Interviewer: What surface does this minibinder cover on its target, a Helicobacter surface protein?

The target sequence is: MSKKIYKPQTKEELENLVNDESIHLGDIDTSAIDYMAFLFRDSTRKDFSGIESWDVSNVTNMGYMFSGAKFFNADISKWNVSKVTYMGYMFENAKSFNQPLNSWDVSNVTIMAYMFSGAKSFNQPLDSWDTSNVTNMAGMFGDATSFNQPLESWDISNVEYIAYMLSGAESFNQSLESWNLTIRERKICFG

The starting binder is: MKELNEKFIKFLRKVPKKDRKKYISEYVKKYAKDKEKLFEKLFEVAWNANDVDIAFTLHKAVYGK

Folding the sequences together gives this model.
Amino acid sequence: MSKKIYKPQTKEELENLVNDESIHLGDIDTSAIDYMAFLFRDSTRKDFSGIESWDVSNVTNMGYMFSGAKFFNADISKWNVSKVTYMGYMFENAKSFNQPLNSWDVSNVTIMAYMFSGAKSFNQPLDSWDTSNVTNMAGMFGDATSFNQPLESWDISNVEYIAYMLSGAESFNQSLESWNLTIRERKICFG
Amino acid sequence: MKELNEKFIKFLRKVPKKDRKKYISEYVKKYAKDKEKLFEKLFEVAWNANDVDIAFTLHKAVYGK
Repeated sequence: MSKKIYKPQTKEELENLVNDESIHLGDIDTSAIDYMAFLFRDSTRKDFSGIESWDVSNVTNMGYMFSGAKFFNADISKWNVSKVTYMGYMFENAKSFNQPLNSWDVSNVTIMAYMFSGAKSFNQPLDSWDTSNVTNMAGMFGDATSFNQPLESWDISNVEYIAYMLSGAESFNQSLESWNLTIRERKICFG
Repeated sequence: MKELNEKFIKFLRKVPKKDRKKYISEYVKKYAKDKEKLFEKLFEVAWNANDVDIAFTLHKAVYGK
């Protein structure tokens, strides 16, 4: 059983800890933190070991959390993200990221805009996701050049913004027939 | 600067959605020493005020999408 050394009470305290690369991420007890937006934005950190053990069960916002984190590829599949409502840009340009996320409970998420935009290595199943509360999927897989997974199981009935969702997703070759997109919506989605 | 950011977000709530991008661009131009850091601070203020639409508009105004 690993012992946690640090227990930051604010996002600012957590930021200071993660920006000190001599601190192992697994030594941080994150259970008091409810806001993780931008935490590793544009991070040049190469070693994310230990982040897998983070308790994120109280977090509500993960927007931009790994945006531009070029070397991030830790297995965060066991994170409890069930309280998160905002995942916009979370893995934008996270060029090395390719870990399983299908087990995530995303049922409270409303914003997934640009979540994997430019995530050039990402190609994991997401078909188990409950997307019924999502309103914005604009650019979600824009330039996600390796992504080719089924999406037809997704409930997109509340999606108001779909522009560029699959723009430049060069490997994507899955049916979206069940979404019943109009011709215009399909053009905008792939635009 | 924190109080100014909060007043600005309150101001944006009263502004028609179509005009918000203009005011955000002007605010960033006037006050930003570090455009990225100001964006993050304004985003957090908007988030804490439960203004998801404003948070998304901030990105469009700063980065052009």

Designer: It covers a patch of loops rich in tyrosines, with charged residues alongside, using its third and fourth helices. All structures and binding effects here are computed predictions, not measurements.

Interviewer: Does aspartate in place of the binder's Trp47 improve or spoil binding?

Designer: It is predicted to spoil it. On helix 3, tryptophan rests against the target's Tyr35, Thr60, Asn61 and Tyr86. Aspartate hydrogen-bonds to Asn61 but loses Thr60 and Tyr86. Despite new packing elsewhere, the broad ring seems hard to replace.

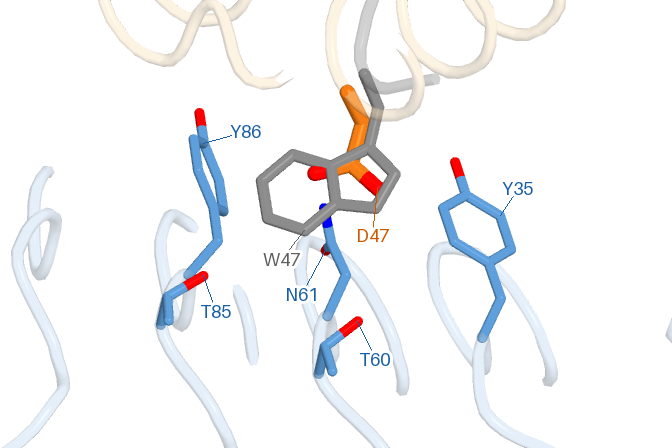
Aspartate (orange) in place of Trp47 (gray), with the target's Tyr35, Thr60, Asn61 and Tyr86 (blue). Each close-up shows one of several predicted models, with close polar atoms joined by dashes; the text counts only contacts that most of the models share.

Interviewer: With leucine in place of Glu40, does the binder attach better?

Designer: No, far less well in the prediction. This helix 3 glutamate lies against the target's Phe38 and forms a salt bridge with its Arg41. Leucine cannot pair with that charge, and no reliable bound arrangement emerges.

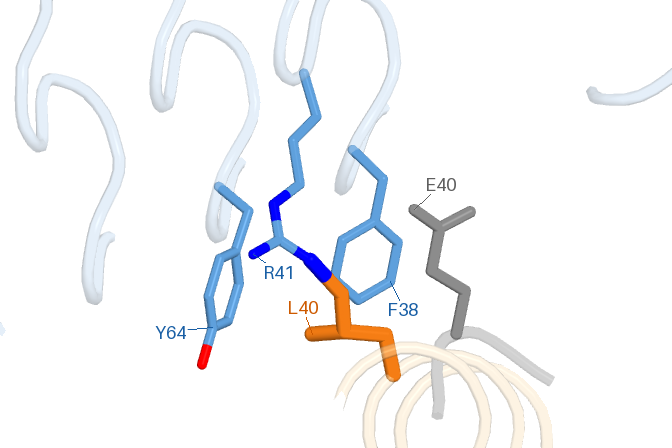
Leucine in place of Glu40, with the target's Phe38, Arg41 and Tyr64.

Interviewer: Methionine in place of the binder's Phe56: stronger or weaker?

Designer: Stronger, as modelled, making this the best design so far. On helix 4, phenylalanine touches the target's Ala113, whereas methionine meets its Tyr86 and Ile111. The flexible chain may fit that hydrophobic surface better. A close approach between like charges, binder Glu36 and target Asp42, also disappears.

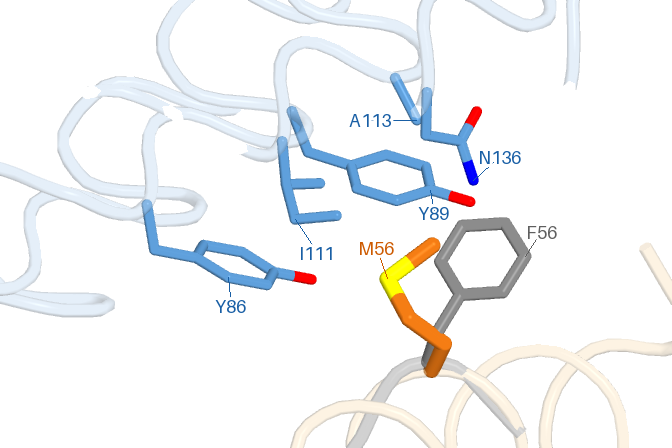
Methionine in place of Phe56, with the target's Tyr86, Ile111 and Ala113.

Interviewer: Does aspartate in place of the binder's Glu40 help or hurt?

Designer: It hurts predicted binding badly. Aspartate keeps the contact with target Phe38 and the bridge to Arg41, so charge alone seems insufficient. The shorter chain may shift the binder, whose Phe39 and Val52 lose the target's Arg41 and Tyr86, respectively.

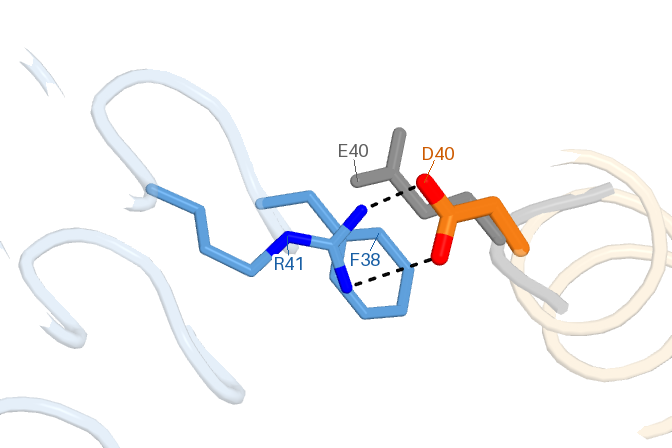
Aspartate in place of Glu40, with the target's Phe38 and Arg41.

Interviewer: Does the binder hold better with leucine in place of Ala55?

Designer: Yes, it is expected to, and the mutation is kept alongside Met56. Alanine on helix 4 makes no lasting contact, while leucine reaches the target's Tyr86. That packing apparently outweighs losses elsewhere, including the binder's Met56 leaving target Tyr86 and Ile111.

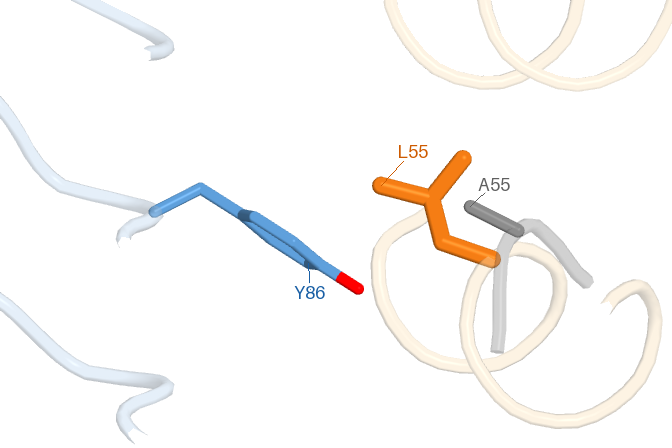
Leucine in place of Ala55, with the target's Tyr86.

Interviewer: Stronger or weaker with alanine in place of the binder's Phe43?

Designer: Far weaker, by prediction. From helix 3, phenylalanine nestles among the target's Phe38, Tyr64 and Tyr86. A methyl group probably leaves that aromatic cluster unfilled, and the design cannot be placed with confidence.

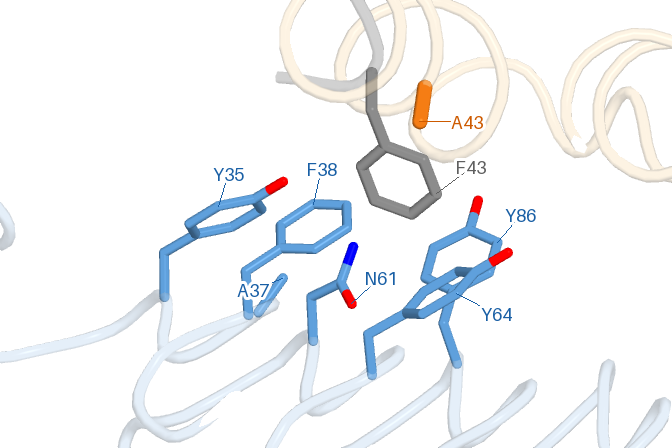
Alanine in place of Phe43, with the target's Phe38, Tyr64 and Tyr86.

Interviewer: Does phenylalanine in place of the binder's Val52 improve or spoil binding?

Designer: The prediction suggests neither, so valine stays. On helix 4 it touches the target's Ile111, while phenylalanine finds no steady partner. That contact may contribute little.

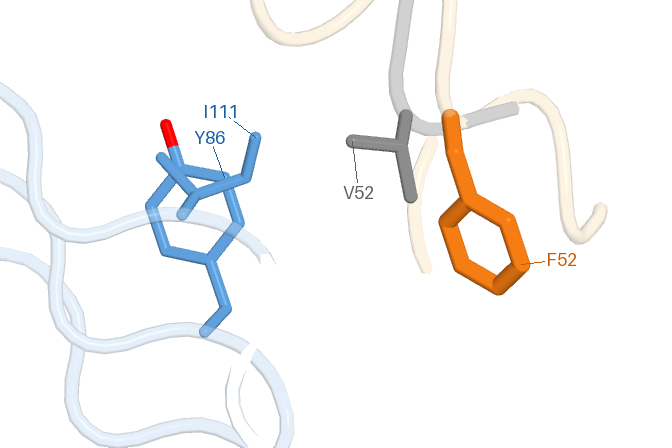
Phenylalanine in place of Val52, with the target's Tyr86 and Ile111.

Interviewer: With histidine in place of Phe43, does the binder attach better?

Designer: No, less well, as computed. Histidine keeps the target's Phe38 and hydrogen-bonds to its Tyr35, but gives up Tyr64 and Tyr86. A smaller, polar ring seems only a partial substitute.

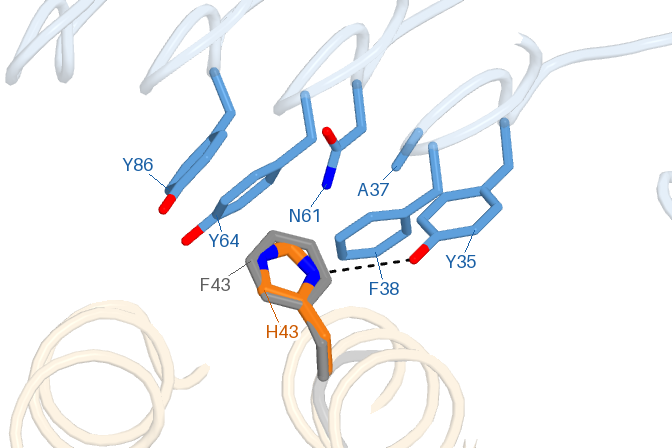
Histidine in place of Phe43, with the target's Tyr35, Phe38, Tyr64 and Tyr86.

Interviewer: Methionine in place of the binder's Val52: stronger or weaker?

Designer: Neither; predicted binding about equals that of the best design so far. The side chain trades the target's Ile111 for Tyr86, and binder Lys65 gains a salt bridge with target Glu92. These bring no evident benefit, so valine remains.

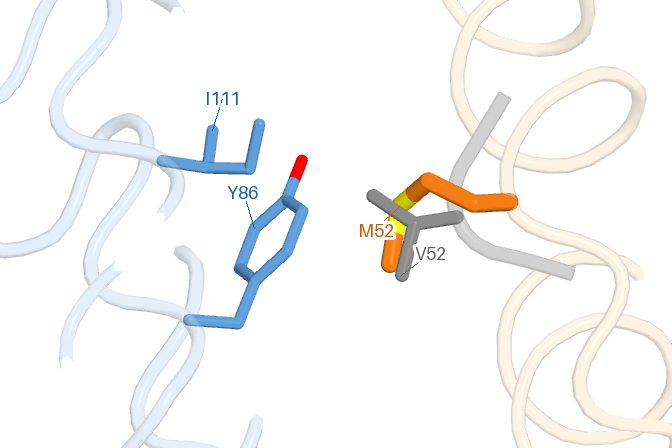
Methionine in place of Val52, with the target's Tyr86 and Ile111.

Interviewer: Does tryptophan in place of the binder's Glu40 help or harm binding?

Designer: It is predicted to harm it greatly. Glutamate's fit against the target's Phe38 and Arg41 gives way to an uncertain placement of the binder. Lost charge and added bulk are plausible causes.

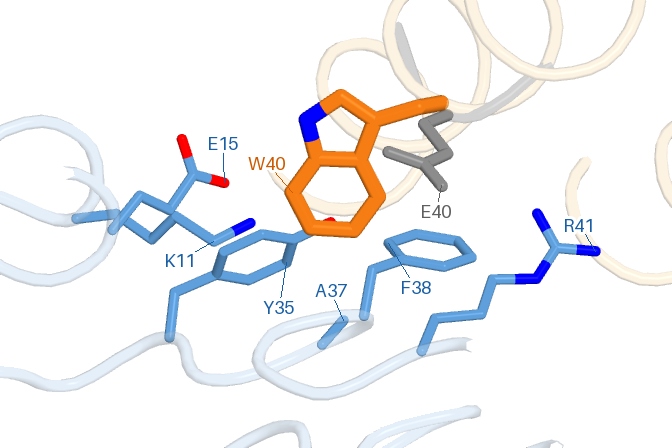
Tryptophan in place of Glu40, overlaid on the earlier design's pose, with the target's Tyr35, Phe38 and Arg41.

Interviewer: Does the binder attach better with aspartate in place of Glu36?

Designer: Yes, in the model, and this mutation carries forward. In the design it replaces, the helix 3 glutamate again sits near the target's Asp42. Aspartate only grazes the target's Arg41, so shortening the chain may ease repulsion between the acids.

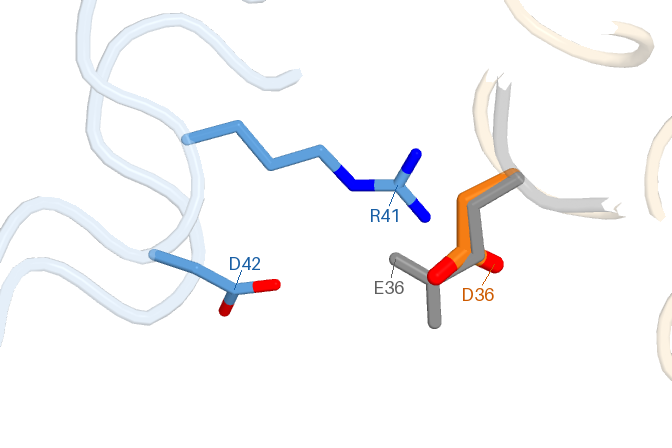
Aspartate in place of Glu36, with the target's Arg41 and Asp42.

Interviewer: Stronger or weaker with glutamate in place of the binder's Lys7?

Designer: About equal, as predicted, so lysine stays. Neither residue engages the target from helix 1, which probably explains why reversing the charge matters little.

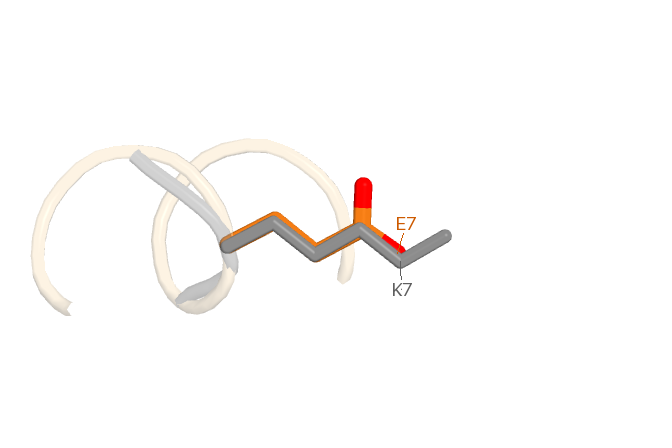
Glutamate in place of Lys7, with no target residue close enough to draw.

Interviewer: Does lysine in place of the binder's Arg13 improve or spoil things?

Designer: Computed binding hardly changes, and arginine is retained. This helix 1 position keeps its positive charge and has no stable target contact either way.

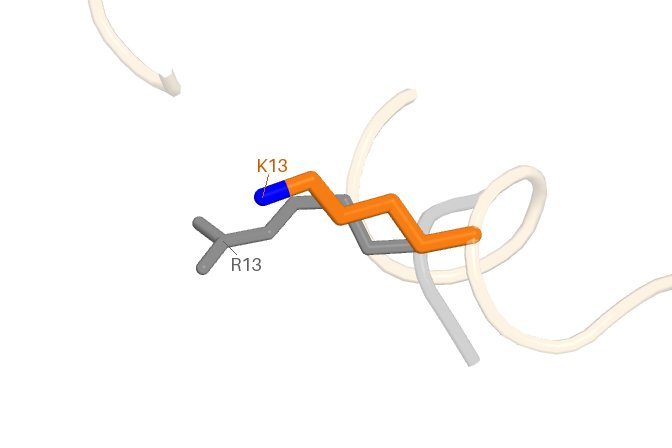
Lysine in place of Arg13, with no target residue nearby.

Interviewer: With aspartate in place of Tyr63, does the binder hold better?

Designer: No, it is expected to hold far less well. The helix 4 tyrosine hydrogen-bonds to the target's Arg41. Aspartate loses that bond and approaches the target's Glu92, probably repelling it. Binder Asp36 gains a salt bridge to Arg41, but binder Glu44 loses its bridge to target Lys11.

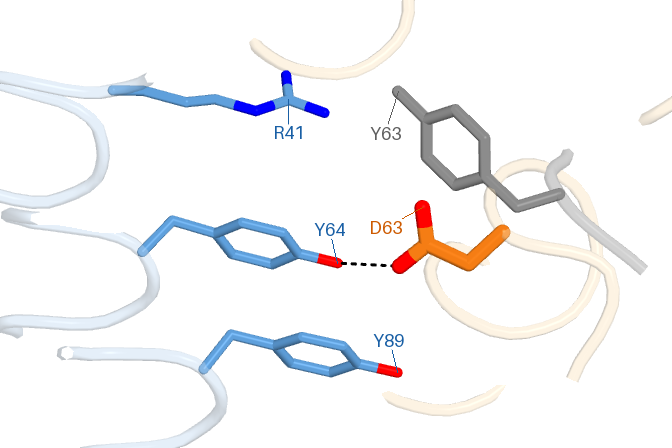
Aspartate in place of Tyr63, with the target's Arg41, Tyr64 and Tyr89.

Interviewer: Tyrosine in place of the binder's Phe39: stronger or weaker?

Designer: Weaker, as modelled. Both rings lie against the target's Phe38 and Tyr64 from helix 3, and tyrosine adds a hydrogen bond to Tyr64. The contacts don't explain the loss, though burying a hydroxyl can be costly.

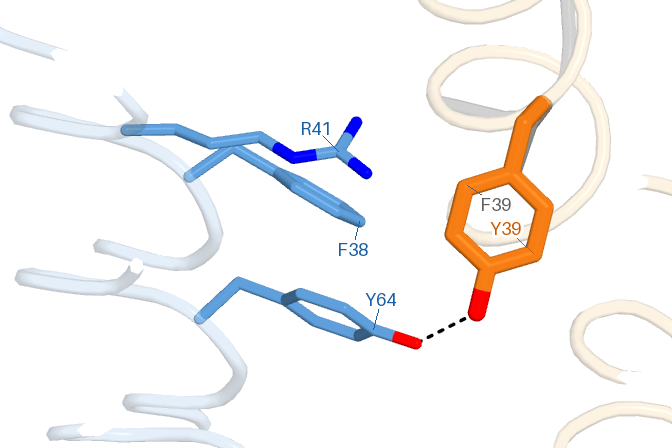
Tyrosine in place of Phe39, with the target's Phe38, Arg41 and Tyr64.

Interviewer: Does isoleucine in place of the binder's Phe43 improve or spoil binding?

Designer: It severely spoils predicted binding. Without the ring between the target's Phe38, Tyr64 and Tyr86, no dependable complex appears. Isoleucine is hydrophobic too, so a flat aromatic shape probably matters.

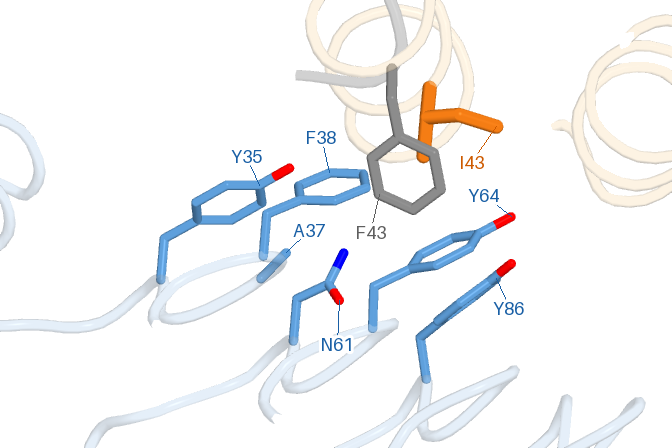
Isoleucine in place of Phe43, with the target's Phe38, Tyr64 and Tyr86.

Interviewer: Which design is best overall?

Designer: The one with methionine in place of Phe56, leucine in place of Ala55 and aspartate in place of Glu36. It is predicted to bind far better than the starting design, with a confidently modelled interface.

Its sequence is: MKELNEKFIKFLRKVPKKDRKKYISEYVKKYAKDKDKLFEKLFEVAWNANDVDILMTLHKAVYGK

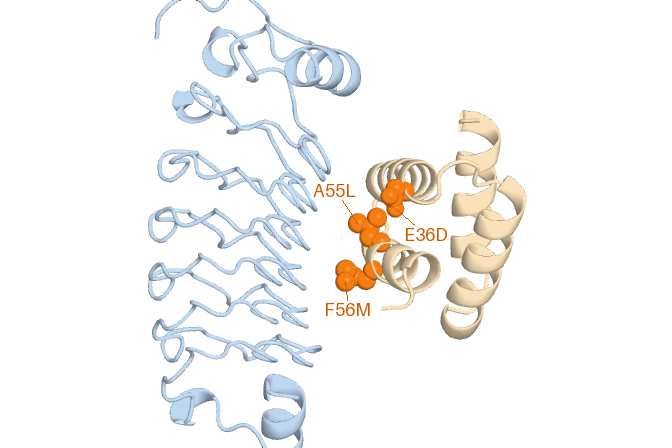
The final complex, with the target pale blue, the binder pale orange and the mutated side chains as orange spheres.

Interviewer: What does this target want from a binder?

Designer: The predictions favor aromatic rings against its aromatic loops. The binder's Phe39 and Phe43 cover target Phe38 and Tyr64, its Trp47 spans target Tyr35 and Tyr86, and its His59, never varied, hydrogen-bonds to target Tyr64 and Tyr89. For the target's Arg41, they favor glutamate at binder position 40 and tyrosine at 63. Leucine at 55, methionine at 56 and the shorter acid at 36 refine the binder, while position 52 tolerates the larger hydrophobic residues tried.

They disfavor shrinking or removing the binder's rings at 43 and 47, shortening or neutralizing its Glu40, adding a hydroxyl at 39, and placing acids close to the target's Asp42 or Glu92.